User: The target is a DUF3859 domain-containing protein from Thioalkalivibrio.

Target sequence: MKEIWDGSMDTVYYTSDEATLRAPCKVTIGRDQISVSYDLEGENYQYTGTADAPGHFILALANRPEETGGATLHRFPNSKLLEGYWEEGGVKGFWRIRLHEKVEPLGG

Starting minibinder: MITKKELVKEIISDYREQIKDLREIIENPEILKDLGIPKEEVVEYAKVDLADKLDQLEFMTQLEKMMQ

Structure prediction before any mutation:
């Protein structure tokens, strides 16, 4: 059963002075799959992935064919916190997502 | 209000506490028996999480030093 969350993400690049603080994102997450979507500077980014171990997800940037991106996220059972690695455009860093509110699927 | 330097410090502190907790869970998964998850699965979650956080703590610590 998939859950849909409104969340916020923090990123810290390991090799640059840049950071993103509390950027809004939407997270769809289940036992074996995850999707994280956010807007940055008017562009939509979507990372999608699957679990390769309990609570450990491997994600890739899915909707930007001219860019590469990868990430990992851990979610301990029932946690509202996801943390892991993030790499976009060759810049590697830390990625933390806080899940705030569940969203009911539209269409009901 | 929060700067990158403050966020990095917060993450380092959080990770040290989480690593300590994860090691305790691995040694004694019965502390989490109220989750209703088999203890073997709890240990596997904790081991995977611990390995990644140890690597990330090293990167974050190096980053903190560079931000002096």
């Amino acid at each position: 059963m998939k859950e849909i969350w409104d969340g916020s993400m923090d990123t810290v690049y390991y090799t640059s002075d840049e950071a993103t603080l509390r950027a809004p994102c939407k997270v769809t997450i289940g036992r074996d799959q995850i999707s994280v979507s956010y807007d940055l500077e008017g562009e939509n980014y979507q990372y999608t992935g699957t679990a390769d171990a309990p609570g450990h997800f491997i994600l890739a940037l899915a909707n930007r064919p001219e860019e590469t991106g990868g990430a990992t996220l851990h979610r301990f059972p029932n946690s509202k916190l996801l943390e892991g690695y993030w790499e976009e455009g060759g810049v590697k860093g830390f990625w933390r997502i806080r899940l705030h509110e569940k969203v009911e699927p539209l269409g009901g | 209000m929060i700067t990158k330097k403050e966020l990095v410090k917060e993450i380092i502190s959080d990770y040290r506490e989480q690593i300590k907790d994860l090691r305790e869970i691995i040694e004694n998964p019965e502390i989490l028996k109220d989750l209703g998850i088999p203890k073997e699965e709890v240990v596997e979650y904790a081991k995977v999480d611990l390995a990644d956080k140890l690597d990330q703590l090293e990167f974050m610590t190096q980053l903190e030093k560079m931000m002096q």

Expert: All the structures and outcomes here are computed predictions, untested by experiment.

User: What does M1H+L22K do to the binder?

Expert: This design is predicted to bind more tightly and becomes the baseline. In helix 1, Leu22 only grazes the target's Phe76, whereas Lys22 packs against it, plausibly using its long hydrocarbon stem. Neither residue at position 1 makes a steady contact, though the two mutations are not tested separately.

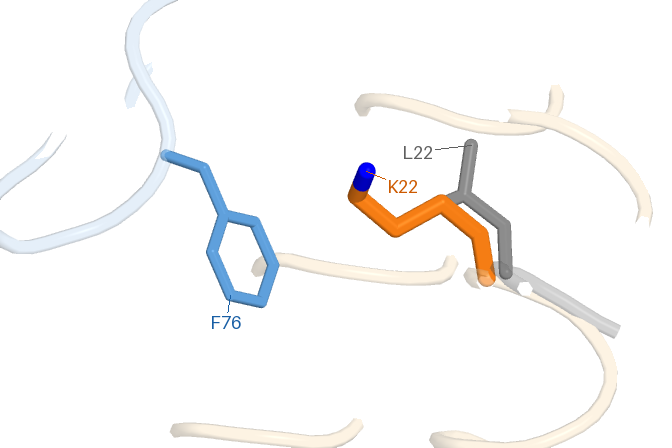
L22K beside Phe76, with the old side chain gray, the new one orange and target residues blue. These views use one predicted model apiece and draw its polar contacts as dashes; the description keeps to bonds found in a majority of the models.

User: What about K4P+F59W?

Expert: Predicted binding is about the same, so the baseline stays. Pro4 in helix 1 still rests on the target's Asp17 and Ala19, but cannot make Lys4's hydrogen bonds to the backbone of Tyr13 and Ser16. Trp59 in helix 3 keeps the contact with target Tyr14 and also reaches Lys92. Gains and losses may cancel.

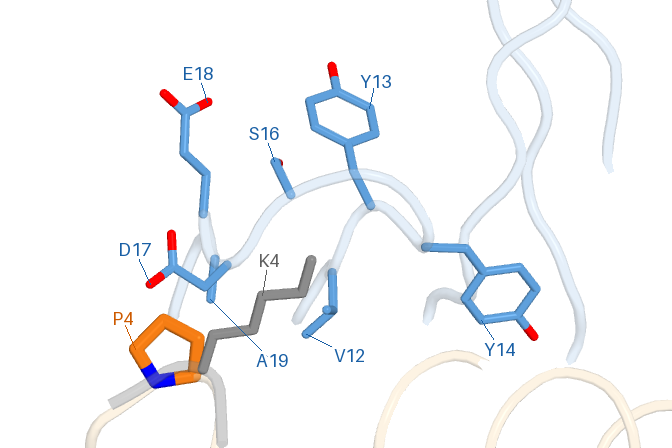
K4P near target residues Val12 to Tyr14 and Ser16 to Ala19.

User: And Y45P+K53S?

Expert: It is predicted to bind much more weakly, with no reliable placement on the target. In the baseline's helix 3, Tyr45 lies against the target's Pro54, Gly55, Phe76 and Pro77, while Lys53 forms a salt bridge with Glu83. Proline removes the ring and may distort the helix, and serine removes the charge.

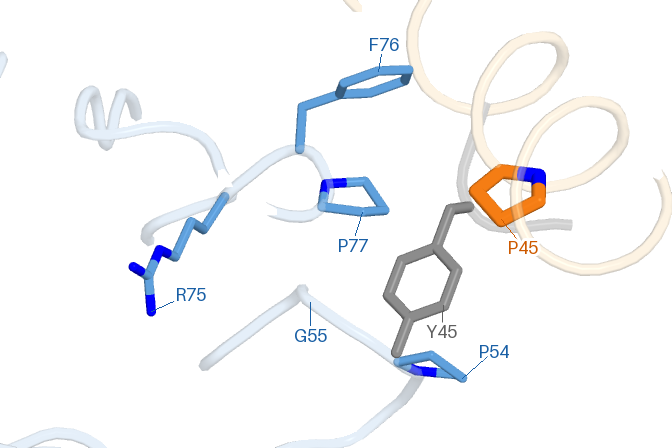
Y45P with the target's Pro54, Gly55, Arg75, Phe76 and Pro77.

User: How does L7E+K22R fare?

Expert: Far weaker binding is predicted, and the binder's position becomes uncertain. Leu7 in helix 1 packs on the target's Val12 and Leu21, a greasy patch likely to suit a charged glutamate poorly. Arginine keeps the charge of Lys22 beside target Phe76, so it looks the milder change, but its effect is not isolated.

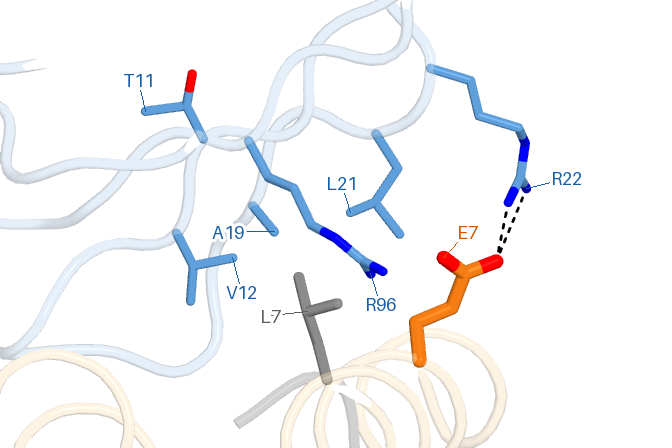
L7E among the target's Thr11, Val12, Ala19, Leu21, Arg22 and Arg96.

User: What happens with D14Y+L32Y+V48Y?

Expert: The design is predicted to bind much more weakly and has no convincing docked arrangement. In the baseline, Asp14 in helix 1 is near the target's Glu83, Leu32 in helix 2 touches Phe76, and Val48 in helix 3 sits against Ala53, His56 and His74. Bulky tyrosines may crowd any of these sites.

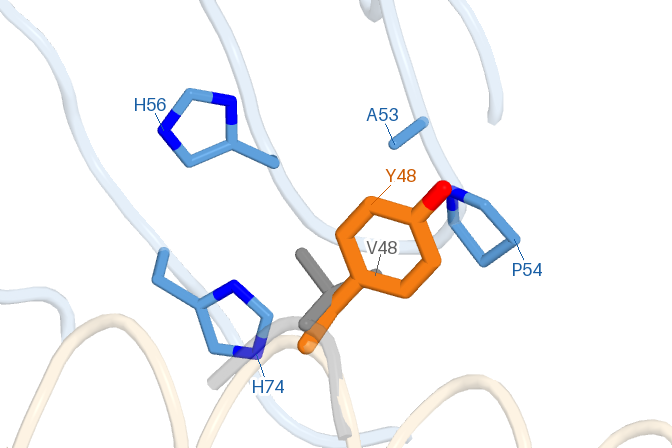
V48Y with the target's Ala53, Pro54, His56 and His74.

User: What does V8A+I37V give?

Expert: Again the binder is predicted to bind far more weakly, without a dependable binding mode. Val8 in helix 1 only brushes the target's Val12, and Ile37, in a loop, packs on Pro77. Such modest contacts do not explain so large a drop; the smaller side chains might loosen the binder's own fold.

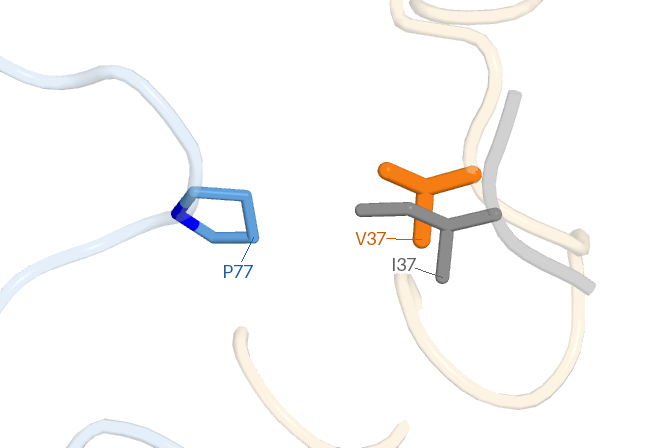
I37V next to the target's Pro77.

User: And Y15L+M60H?

Expert: Tighter binding is predicted, and both mutations enter the baseline. His60 in helix 3 packs on the target's Tyr14 and Phe94 as Met60 does, and its polar ring adds a hydrogen bond to Tyr14. Leu15 in helix 1 largely gives up Tyr15's contact with target Glu83. The binder's Asp55 also gains a hydrogen bond to target Tyr85, so the benefit may have several sources.

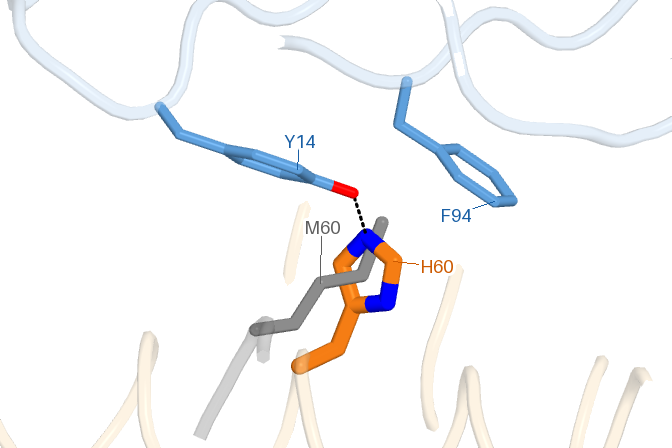
M60H beside the target's Tyr14 and Phe94.

User: How about V48I+D52H?

Expert: The design is predicted to bind about as tightly as the baseline, which stands. In helix 3, Ile48 trades the target's Ala53 for Pro54 while keeping His74. His52 still packs on His74, but hydrogen-bonds to target His56 where Asp52 bonds to His74. This looks like an even exchange.

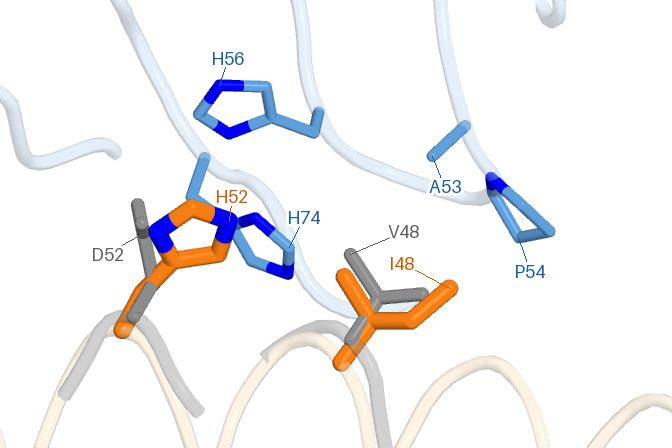
V48I and D52H facing the target's Ala53, Pro54, His56 and His74.

User: What follows from Q56M+M66E?

Expert: This one is predicted to bind more tightly and takes over as the baseline. Like Gln56, Met56 in helix 3 packs on the target's Tyr85 and Phe94, and a nonpolar side chain probably suits those rings better. Position 66 has no steady target contact either way. Elsewhere, the binder's Asp14 gains a salt bridge with target Arg98, while Asp55 loses its bond to Tyr85.

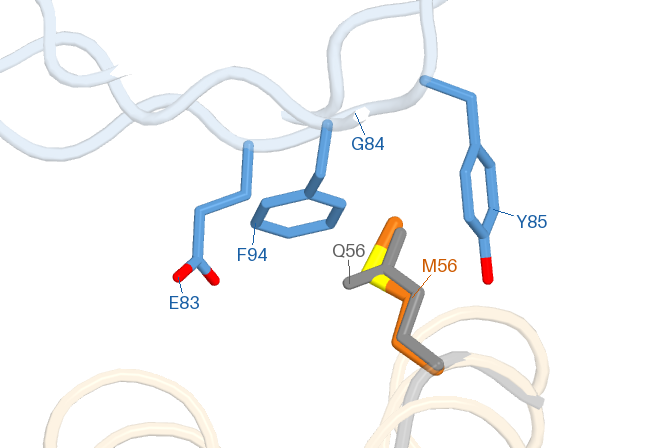
Q56M with the target's Glu83, Gly84, Tyr85 and Phe94.

User: And E41D+A46L?

Expert: Much weaker binding is predicted. Shortening Glu41 in helix 3 breaks its salt bridge with the target's Arg31. Leu46 touches target Phe76 as Ala46 does, but the binder's Leu32 loses Phe76 and Glu44 loses Pro54. The larger leucine may push its neighbours away.

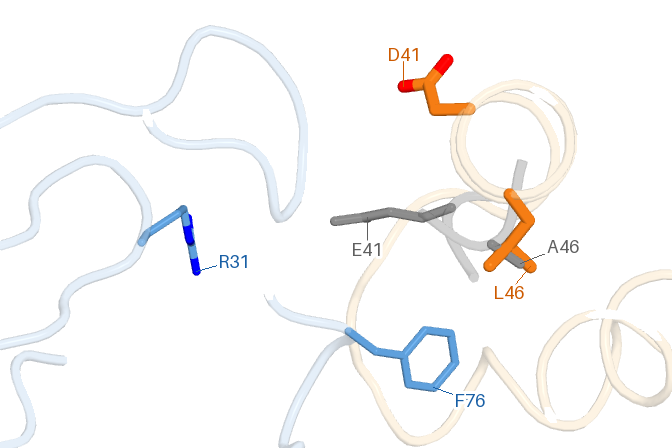
A46L and E41D with the target's Arg31 and Phe76.

User: What does Y45M+K53F do?

Expert: The pair is predicted to make the binder hold far more weakly. Met45 keeps the target's Pro54, Phe76 and Pro77 but misses Gly55, perhaps for lack of a flat ring. Phe53 packs on target His74 in place of Lys53's salt bridge with Glu83, leaving that acid without its partner. The binder's Lys22 also comes off Phe76.

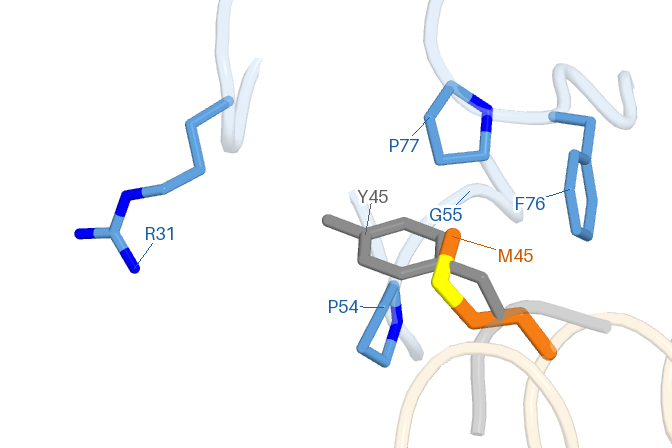
Y45M with the target's Arg31, Pro54, Gly55, Phe76 and Pro77.

User: What about L32A+D55E?

Expert: It is predicted to bind more tightly, making it the new baseline. Asp55 in helix 3 scarcely reaches the target's Tyr85, while the longer Glu55 packs against it and forms a hydrogen bond. Ala32 lets go of target Phe76, but the binder's Leu35 moves onto it, and Phe59 gains contact with Tyr85.

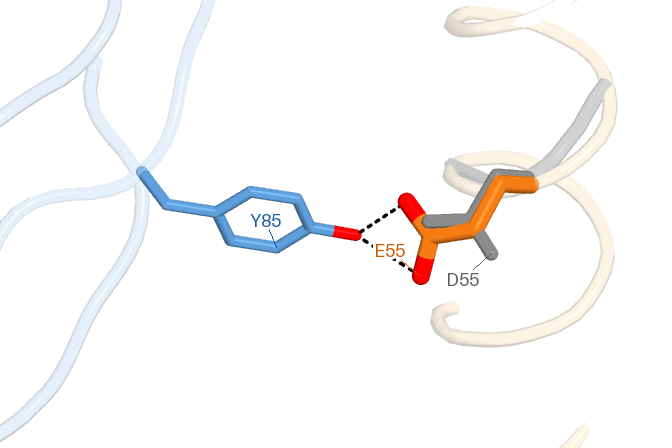
D55E next to the target's Tyr85.

User: How does Y45R+D52G compare?

Expert: This design is predicted to bind more weakly. Arg45 keeps the target's Pro54 and Pro77 and hydrogen-bonds to the Pro54 backbone, but loses Tyr45's packing on Gly55 and Phe76. Gly52 abandons Asp52's hydrogen bond and packing with target His74, and glycine also tends to destabilize helices.

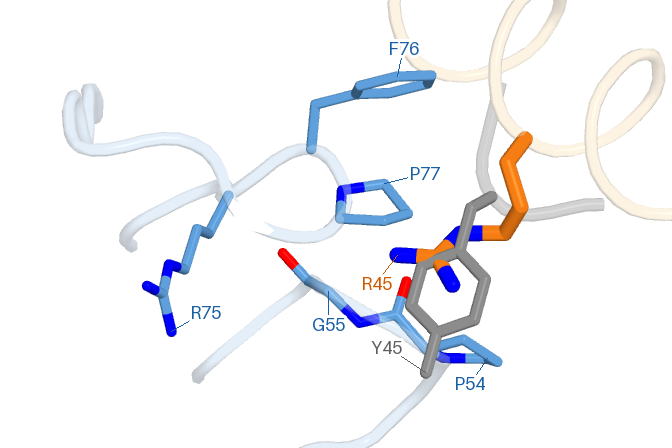
Y45R near the target's Pro54, Gly55, Arg75, Phe76 and Pro77.

User: And I2K+E10Y+K39N?

Expert: The prediction is tighter binding, so these mutations join the baseline. Positions 2 and 39 make no steady target contact before or after. In helix 1, Glu10's salt bridge with target Arg96 gives way to Tyr10 merely skimming Arg96 and Arg98. The binder's Asp49 gains a hydrogen bond to target His74, but other contacts are lost, and the improvement has no clear explanation.

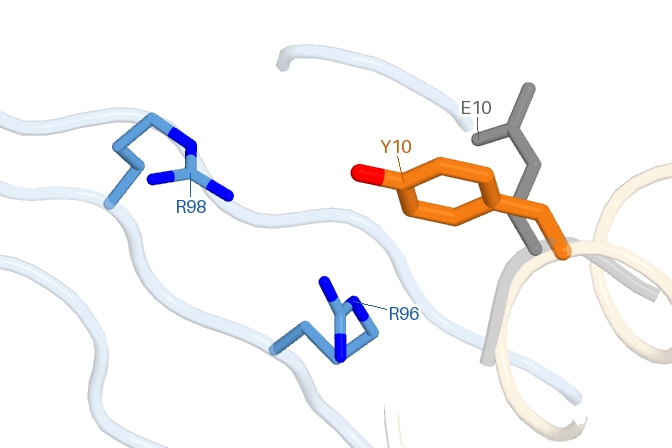
E10Y beside the target's Arg96 and Arg98.

User: What is the effect of D14P+K22A?

Expert: The binder is predicted to bind much more weakly, and no trustworthy complex emerges. The baseline's Asp14 forms a salt bridge with target Arg96, despite lying near the like-charged Glu83. Proline removes that bridge and may kink helix 1, while alanine likely falls short of target Phe76, where Lys22 packs.

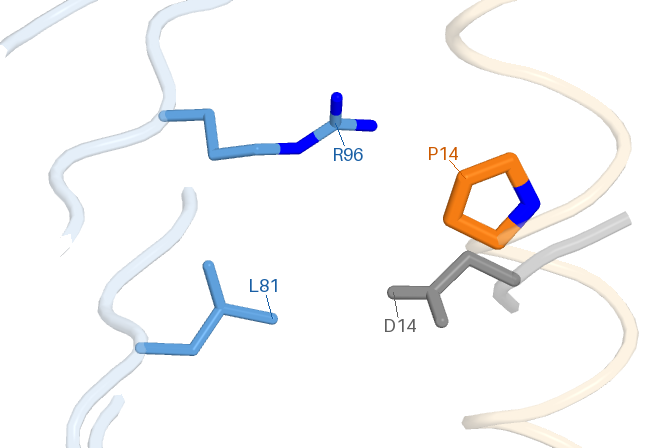
D14P with the target's Leu81 and Arg96.

User: What about Q18G+F59P?

Expert: Predicted binding is far weaker. Gly18 in helix 1 loses Gln18's hydrogen bond to the target's Glu83. Phe59 packs on target Tyr14 and Tyr85, whereas Pro59 hardly touches even Tyr85, and the binder's Glu55 loses its bond there too. Both replacements may also unsettle their helices.

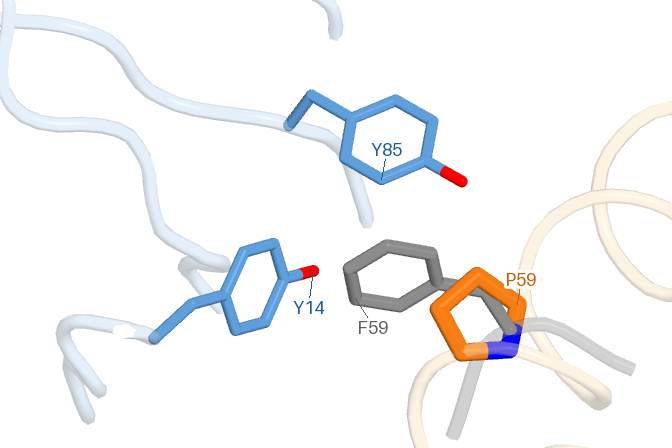
F59P near the target's Tyr14 and Tyr85.

User: And D14Q+E44D?

Expert: That design is predicted to bind more weakly. Neutral Gln14 avoids the repulsion from the target's Glu83 but forfeits the salt bridge with Arg96, which may matter more. In helix 3, the shorter Asp44 loses Glu44's packing on target Pro54.

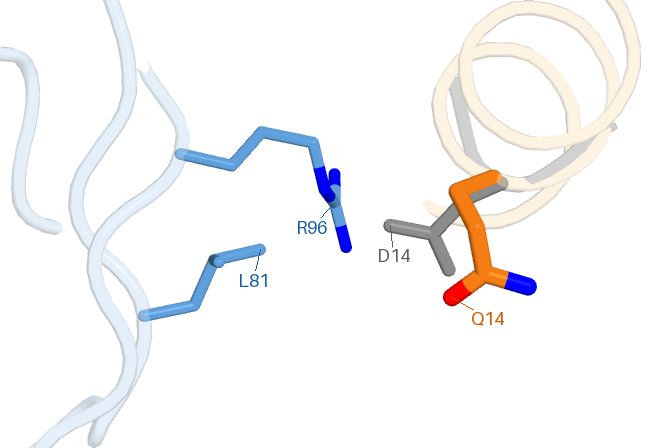
D14Q with the target's Leu81 and Arg96.

User: How does I25F+M56W turn out?

Expert: Weaker binding is predicted, so the baseline is unchanged. Phe25 in helix 1 packs on the target's Phe76 as Ile25 does. Trp56 keeps Met56's contacts with target Glu83, Tyr85 and Phe94 and adds His74 and Gly84. However, the binder's Ala46 and Asp49 lose Phe76, and Lys53 stops packing on Glu83, suggesting that the extra bulk displaces neighbours.

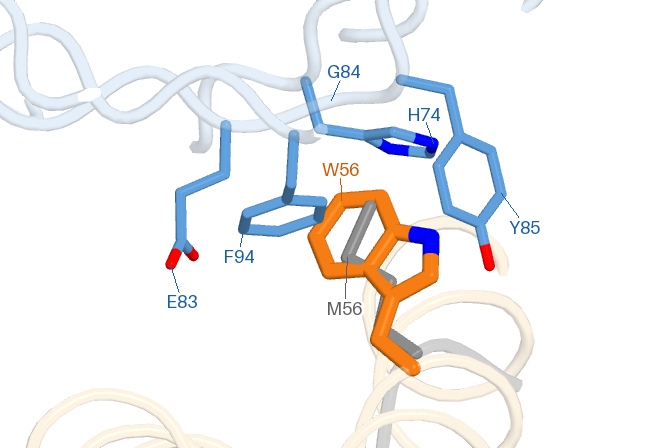
M56W among the target's His74, Glu83, Gly84, Tyr85 and Phe94.

User: Which design is best overall?

Expert: The one that accumulates M1H+L22K, Y15L+M60H, Q56M+M66E, L32A+D55E and I2K+E10Y+K39N. It is predicted to bind much more tightly than the starting design, with a confidently modelled interface.

Final sequence: HKTKKELVKYIISDLREQIKDKREIIENPEIAKDLGIPNEEVVEYAKVDLADKLEMLEFHTQLEKEMQ

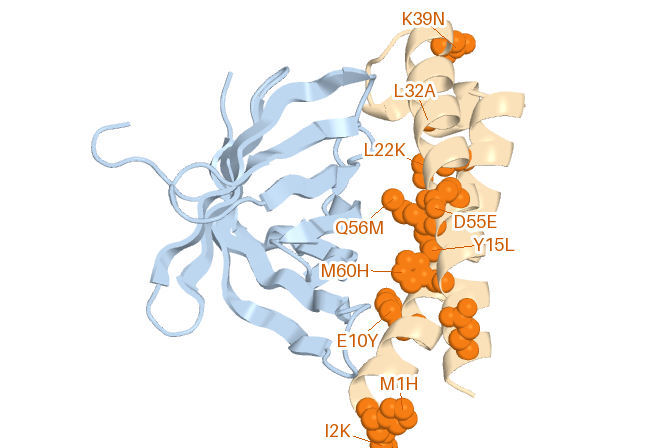
The final complex, with the target pale blue, the binder pale orange and side chains that differ from the start as orange spheres.

User: What does this target want from a binder?

Expert: Since the mutations come in groups, the lessons for single positions are inferences. The predictions favor close packing around the target's loop residues Pro54, Phe76 and Pro77. The binder supplies it with an aromatic Tyr45, a small Ala46, the stem of Lys22, and the aliphatic Ile25, Leu35 and Ile37.

On the target's aromatic patch of Tyr14, Tyr85 and Phe94, they favor a flexible, nonpolar Met56, a ring at position 59, and hydrogen-bonding His60 and Glu55. A hydrophobic Leu7 covers target Val12 and Leu21.

Polar partners complete the predicted interface: the binder's Lys53 and Gln18 for target Glu83, an acidic Asp14 for Arg96, and Asp49 and Asp52 for His74, although histidine at 52 appears tolerated.

The predictions argue against proline or glycine at the mid-helix contact positions, a charge at position 7, and shortening Glu41 or Glu44. They also discourage extra bulk near target Phe76 or at binder position 56, where a side chain that touches more of the target can cost its neighbours their contacts.